# Substitutions in an antibody Fv modelled against a DUF4258 domain-containing protein

Target, a DUF4258 domain-containing protein from Propionibacteriaceae: MKLKLTQAARKHRIGAARIAHVVSTSQPTVGVRPSGEPEYYWIGGDDRGLELEIVGVLVQTDGEPTMLIIHAMPTALRRK

Starting Fv, numbered sequentially along each chain: VH: QVQLKESGPGLVAPSQSLSITCTVSGFSLTSYGVNWVRQPPGKGLEWLGMINKKGEKYYNSALKSRLSISKDNSKSQVFLKMNSLHTDDTARYYCARILNNQLYYWGQGTTLTVSS VL: DIQMTQSPASLSASVGETVTITCRASGNIDARLAWYQQKQGKSPQLLVYYAEVLADGVPSRFSGSGSGTQYSLKINSLQPEDFGSYYCQHFYGTPYTFGGGTKLEIK

Here is the predicted structure of the unmutated complex.
Amino acid sequence: MKLKLTQAARKHRIGAARIAHVVSTSQPTVGVRPSGEPEYYWIGGDDRGLELEIVGVLVQTDGEPTMLIIHAMPTALRRK
Amino acid sequence: QVQLKESGPGLVAPSQSLSITCTVSGFSLTSYGVNWVRQPPGKGLEWLGMINKKGEKYYNSALKSRLSISKDNSKSQVFLKMNSLHTDDTARYYCARILNNQLYYWGQGTTLTVSS
Amino acid sequence: DIQMTQSPASLSASVGETVTITCRASGNIDARLAWYQQKQGKSPQLLVYYAEVLADGVPSRFSGSGSGTQYSLKINSLQPEDFGSYYCQHFYGTPYTFGGGTKLEIK
């Protein structure tokens, strides 16, 4: 499974290694969109111990399944 | 190979009802939903609604009272019905299948003219 | 319902030029936006999804960008086959509203 970050996922300047750590060490919650397609939600600590929230979607790129990360943010920035 | 093909009556009088069929192949309607989009001559695209793989239906808010979308999974067909037609409903009608939450596969469209 | 405001409505350009088309959403759509190309007499074709990801087979001279409510499609080094109409569409929640379209004409 490839991991790919969008520009939107880079908004808070969280590097790919930190995001990959959360995705590999946390279990996602699955939300189903009206289309019937799933989105994946992680809340978990990165390799520095900081809690991140991450949203991803499964897409096909060049015929290969890819987890496309569309949002990544420290949870400390919520509600502000 | 994924294909969608629309078929409909071509010409309908005002106040009557429209029924258009989208026949699909290369995928199952139990695995993917279908959207309906129309385009009046010389104008832009307008989303009409969708039916998802579970049979849940969503409609354009302005047209909701006149629209009905249904499907027959075993026949690989999706149906669009619109009541109380006006001349403003003259358009090309498309069905399209999602991939990655967007409309990747489109039919060729079928033209409806609403005229006396 | 989220409305999409697309601009410009029409644009004339020459082969080799770079053009940018914009869409503004009336509320945050969190990059849940697609761009379509429609050549005259043809069905729309997906170009970009999730604001910036190119659909399979789309040339790299196309690029999408944006977040929140502001999104753009950029076409570098226009080719003759790029002339036609372009539409954005959000898929944040139903209804999945389209922008009004941009007609790109050869100068």

All structures and outcomes are computed rather than measured, with each effect resting on how a structure prediction model rates the interface.

## Variant 1

Changing heavy tyrosine 58 to phenylalanine, light alanine 31 to methionine and light glutamate 52 to histidine is predicted to diminish binding sharply. In the parent, heavy Tyr58 rests on target Pro34, light Ala31 grazes target Ala8, and light Glu52 lies against target Thr6 and Gln7, hydrogen bonding to the Gln7 backbone. The variant has no reliable binding pose, so the loss cannot be traced to a particular contact. The starting design remains the parent.

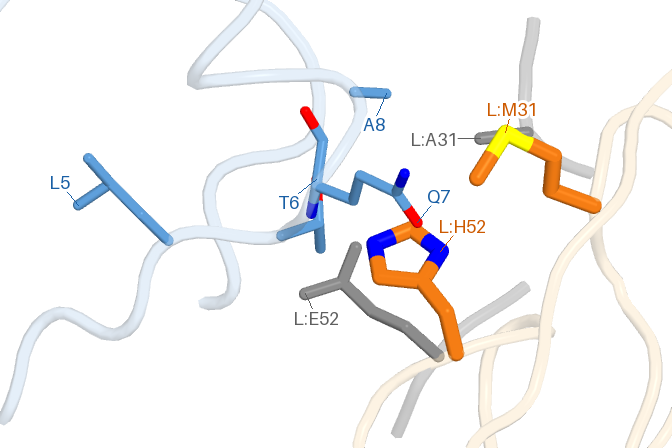
Light Glu52 to histidine and Ala31 to methionine near target Thr6, Gln7 and Ala8, with old side chains gray, new ones orange and target residues blue. The close-ups each come from a single predicted structure, whose polar contacts are dashed; the description keeps to bonds found in a majority of the models.

## Variant 2

Heavy tyrosine 58 to serine, heavy leucine 99 to aspartate and light glutamate 52 to methionine are together predicted to diminish binding greatly. Again the pose is uncertain. Methionine lacks the carboxylate of light Glu52, and heavy Asp99 puts a negative charge where leucine brushed target Glu37. Either might contribute, and the parent is kept.

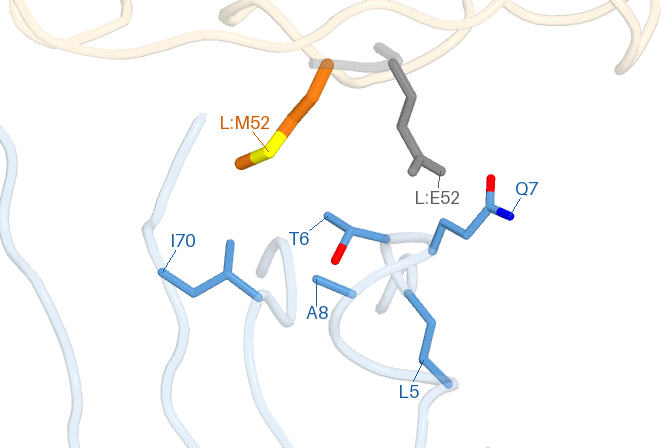
Light Glu52 to methionine beside target Thr6, Gln7 and Ala8.

## Variant 3

Light arginine 32 to tyrosine, in CDR-L1, is predicted to leave binding about the same. Arginine forms a salt bridge with target Glu39 but sits close to the like-charged target Arg33. Tyrosine hydrogen bonds to Glu39 and packs against Arg33 and target Ile70. Relief of repulsion and added packing plausibly offset the lost salt bridge. The parent retains arginine.

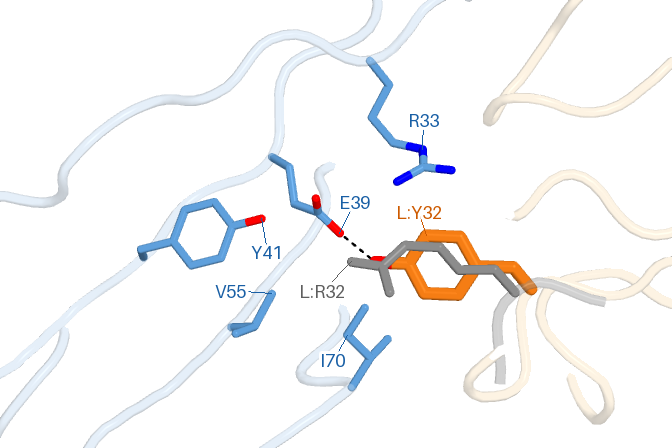
Light Arg32 to tyrosine among target Arg33, Glu39 and Ile70.

## Variant 4

Binding is predicted to diminish with heavy isoleucine 98 to asparagine, heavy asparagine 101 to lysine and light valine 53 to leucine. Heavy position 98 trades packing on target Ser35 and Glu37 for a hydrogen bond to the Ser35 backbone. Heavy position 101 loses its hydrogen bonds to those residues and meets target Val59, which light Leu53 also reaches while staying on target Leu68. The new contacts may not compensate for a looser fit around Ser35, and none of the substitutions is kept.

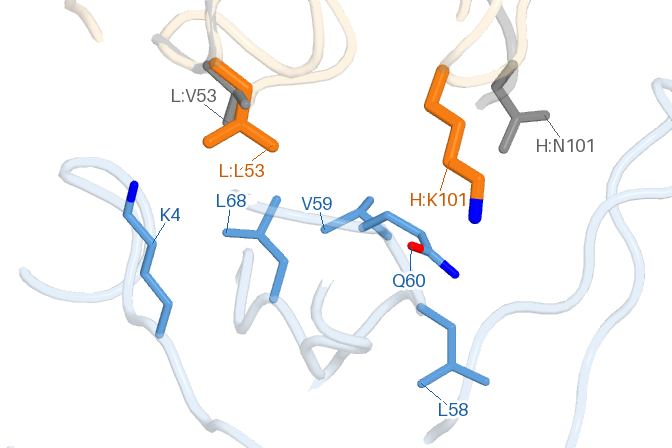
Heavy Asn101 to lysine and light Val53 to leucine near target Val59 and Leu68, with the parent overlaid on the new pose.

## Variant 5

Three light-chain substitutions, arginine 32 to tyrosine, tyrosine 92 to proline and tyrosine 96 to phenylalanine, are predicted to diminish binding. Tyr32 repeats the contacts it makes alone, where it is neutral, so suspicion falls on the CDR-L3 pair. Pro92 loses the hydrogen bond from the binder backbone to target Arg33, perhaps because its ring constrains the loop. Phe96 gives up slight contact with target Pro34 and Ser35. The parent stands.

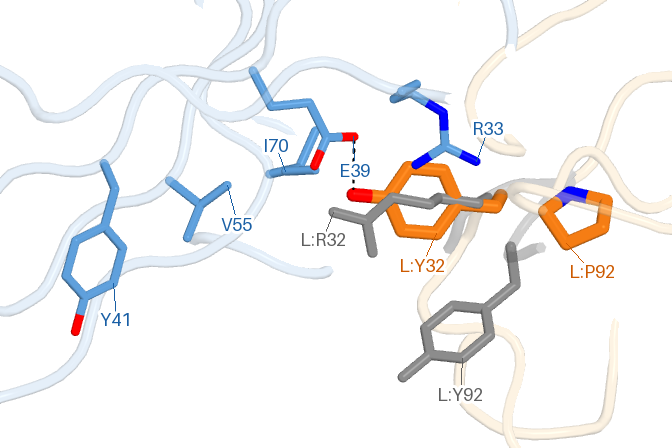
Light Arg32 to tyrosine and Tyr92 to proline near target Arg33, Glu39 and Ile70.

## Variant 6

On the heavy chain, lysine 54 to phenylalanine, leucine 99 to phenylalanine and asparagine 101 to aspartate are predicted to boost binding. In CDR-H2, Phe54 settles on target Gly36, which Lys54 did not reach, and heavy Lys53 joins it. Glycine leaves its backbone exposed, a suitable surface for a flat ring. However, heavy Phe99 and Asp101 make no lasting contact, and the hydrogen bonds of Asn101 disappear, so the contacts explain the gain only partly. This variant becomes the parent.

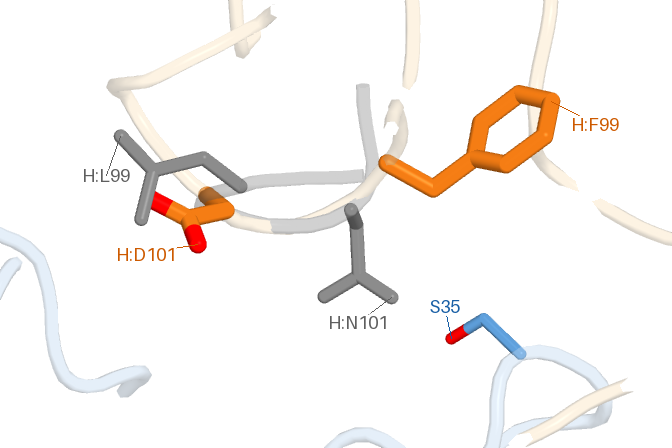
Heavy Asn101 to aspartate and Leu99 to phenylalanine with target Ser35, the previous parent overlaid on the new pose.

## Variant 7

Little change in binding is predicted for heavy tyrosine 32 to glutamine, heavy phenylalanine 54 to leucine and light tyrosine 92 to serine. Heavy Gln32 loses a marginal contact with target Glu37, heavy Leu54 leaves target Gly36, and light Ser92 skims target Arg33 as tyrosine did. A new salt bridge between heavy Lys53 and Glu37 may compensate, or the ring on Gly36 may matter little. The parent is retained.

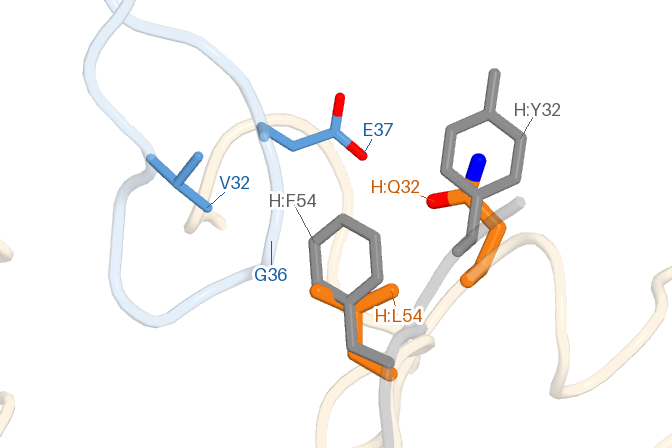
Heavy Phe54 to leucine and Tyr32 to glutamine near target Gly36 and Glu37.

## Variant 8

Combining heavy phenylalanine 54 to leucine, light glutamate 52 to tyrosine and light threonine 94 to arginine is predicted to diminish binding severely. No dependable pose emerges. Heavy Leu54 is tolerated in variant 7, which points toward the light chain. Tyr52 may fit poorly beside target Thr6 and Gln7, or the long, charged Arg94 may disrupt the packing that threonine made on target Pro34. The variant is discarded.

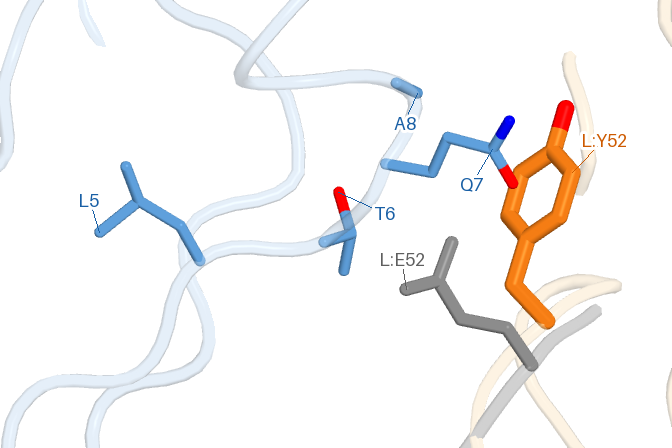
Light Glu52 to tyrosine beside target Thr6, Gln7 and Ala8.

## Variant 9

Heavy phenylalanine 54 to alanine, light tyrosine 50 to phenylalanine and light glutamate 52 to lysine are predicted to diminish binding steeply. Heavy Ala54 no longer reaches target Gly36, whereas light Phe50 preserves the packing on target Val57, Leu68 and Ile70. Light Lys52 hydrogen bonds to target Gln7 but loses Thr6 and the Gln7 backbone. Exposed backbone amides at the start of a helix generally favor a carboxylate, making this charge reversal a plausible cause. The parent is unchanged.

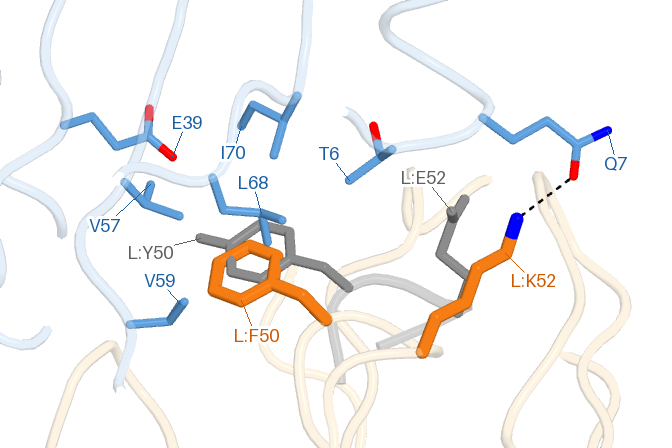
Light Tyr50 to phenylalanine and Glu52 to lysine near target Thr6, Gln7, Val57, Leu68 and Ile70.

## Variant 10

With light glutamate 52 to leucine, tyrosine 92 to glutamate and tyrosine 96 to arginine, predicted binding holds roughly steady. Leu52 exchanges target Gln7 for packing on target Lys4, while keeping Thr6. The Glu92 backbone hydrogen bonds to target Arg33, and Arg96 only grazes target Ser35. Heavy CDR-H3 also gains contact with target Glu37 and Val59. Light Glu52 is therefore replaceable in this setting, possibly because these gains cover its loss. The parent is kept.

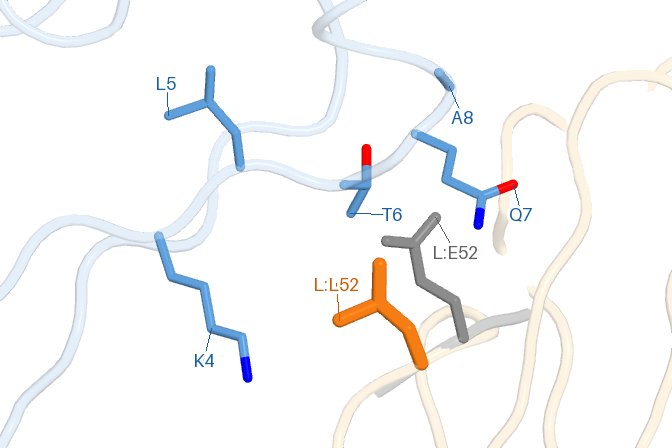
Light Glu52 to leucine near target Lys4, Thr6 and Gln7.

## Variant 11

Light alanine 31 to valine, in CDR-L1, is predicted to boost binding. Alanine only brushes target Ala8, while valine also edges toward target Ile70. A modestly larger nonpolar side chain may fill the space between helix and strand, although such faint contacts offer only a partial explanation. This single substitution is carried into the new parent.

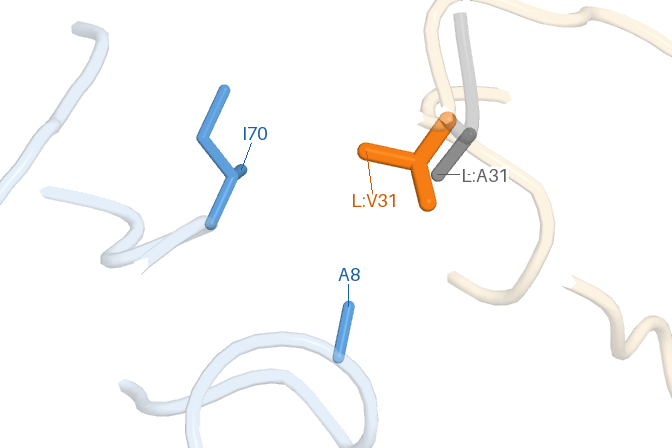
Light Ala31 to valine near target Ala8 and Ile70.

## Variant 12

Heavy tyrosine 58 to isoleucine, heavy phenylalanine 99 to tyrosine and light tyrosine 96 to valine have little predicted effect on binding. Heavy Ile58 still rests on target Pro34, heavy Tyr99 reaches target Gln60, and light Val96 drops weak contacts with Pro34 and target Ser35. Light Val31 sits more firmly on target Ala8. These shifts appear minor or mutually offsetting, and the parent stays.

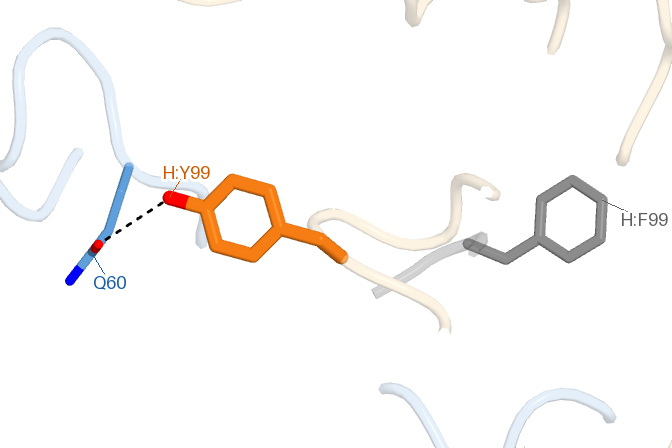
Heavy Phe99 to tyrosine beside target Gln60, with the parent overlaid on the new pose.

## Variant 13

Heavy tyrosine 58 to valine is predicted to leave binding essentially unchanged. The shorter side chain loses target Pro34, while light Tyr96 gains a hydrogen bond to target Arg33. The ring at heavy position 58 thus seems dispensable, which makes its replacement a less likely cause of the losses in variants 1 and 2. Valine is not adopted.

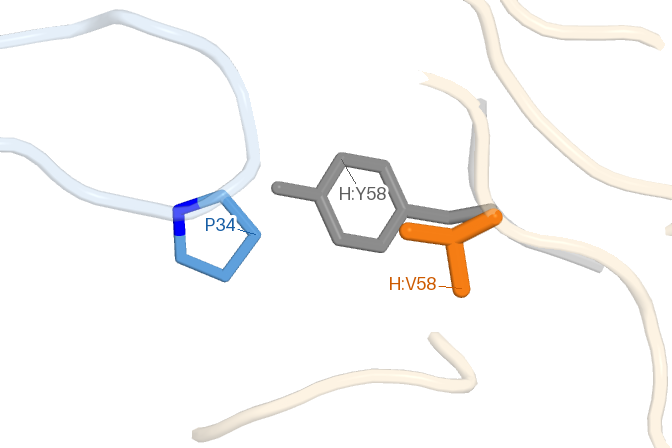
Heavy Tyr58 to valine beside target Pro34.

## Variant 14

Heavy phenylalanine 54 to tryptophan, heavy phenylalanine 99 to proline and light glutamate 52 to glutamine are predicted to diminish binding. Heavy Trp54 covers target Val32 as well as Gly36. Light Gln52 keeps its contacts with target Thr6 and Gln7 but loses the charge and the parent's hydrogen bond to the target Ala8 backbone. Heavy Pro99, like phenylalanine, makes no stable contact, but it could distort CDR-H3. The causes cannot be separated, and the parent is retained.

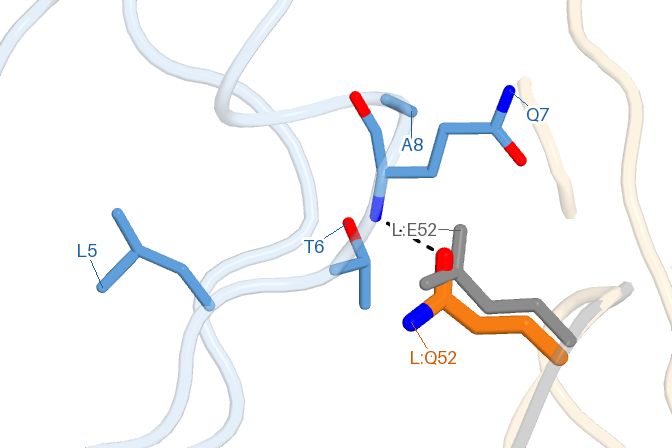
Light Glu52 to glutamine beside target Thr6, Gln7 and Ala8.

## Variant 15

Heavy tyrosine 58 to proline, heavy asparagine 100 to tyrosine and light tyrosine 50 to tryptophan are predicted to boost binding. Heavy Pro58 gives up target Pro34. Whereas heavy Asn100 scarcely touched target Glu37, Tyr100 lies along the target strand at Leu58, Val59 and Gln60. Light Trp50 keeps target Val57, Leu68 and Ile70 and extends to target Arg33. Light Tyr49 and Asp56 also gain hydrogen bonds to Gln60. Broader aromatic coverage of this largely nonpolar surface is a likely explanation, though no substitution is tested alone. All three are carried forward.

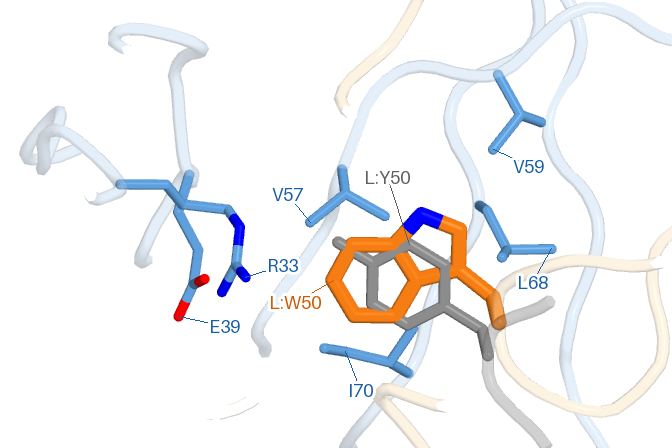
Light Tyr50 to tryptophan among target Arg33, Val57, Leu68 and Ile70.

## Final design and target preferences

Variant 15 is the best design overall and is predicted to bind far better than the start, with a confidently modelled interface. It carries heavy Phe54, Pro58, Phe99, Tyr100 and Asp101, and light Val31 and Trp50.

Final sequence: VH: QVQLKESGPGLVAPSQSLSITCTVSGFSLTSYGVNWVRQPPGKGLEWLGMINKFGEKPYNSALKSRLSISKDNSKSQVFLKMNSLHTDDTARYYCARIFYDQLYYWGQGTTLTVSS VL: DIQMTQSPASLSASVGETVTITCRASGNIDVRLAWYQQKQGKSPQLLVYWAEVLADGVPSRFSGSGSGTQYSLKINSLQPEDFGSYYCQHFYGTPYTFGGGTKLEIK

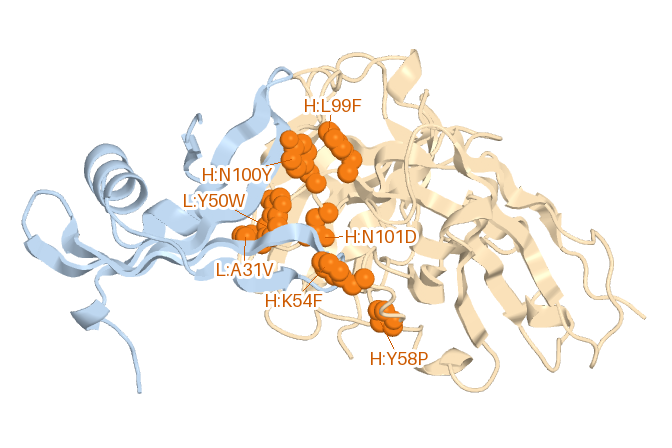
The final complex, with the target pale blue, the binder pale orange and side chains that differ from the start as orange spheres.

The predictions favor large aromatic side chains, at light 50 and heavy 100, over the target strands bearing Val57, Val59, Leu68 and Ile70. Light Val53 adds nonpolar packing, and light Tyr49 and Asp56 supply hydrogen bonds around target Gln60. Near target Ala8, valine is preferred to alanine at light 31, the only gain isolated to one substitution.

The target segment from Arg33 to Glu37 appears to want close packing with polar partners. In the final model, heavy Met50, Phe54 and Ile98 and light Thr94 provide packing, heavy Asn52 hydrogen bonds to the Pro34 backbone, and heavy Asp101 forms a salt bridge with Arg33 and a hydrogen bond with Ser35. Target Glu39 accepts either arginine or tyrosine at light 32, and heavy 58 tolerates smaller residues.

Beside target Thr6 and Gln7, the predictions favor keeping glutamate at light 52, since every variant replacing it loses ground except the one with leucine. They also caution against proline at light 92 or heavy 99, arginine at light 94, and asparagine at heavy 98 with lysine at heavy 101, although each warning comes from combined substitutions.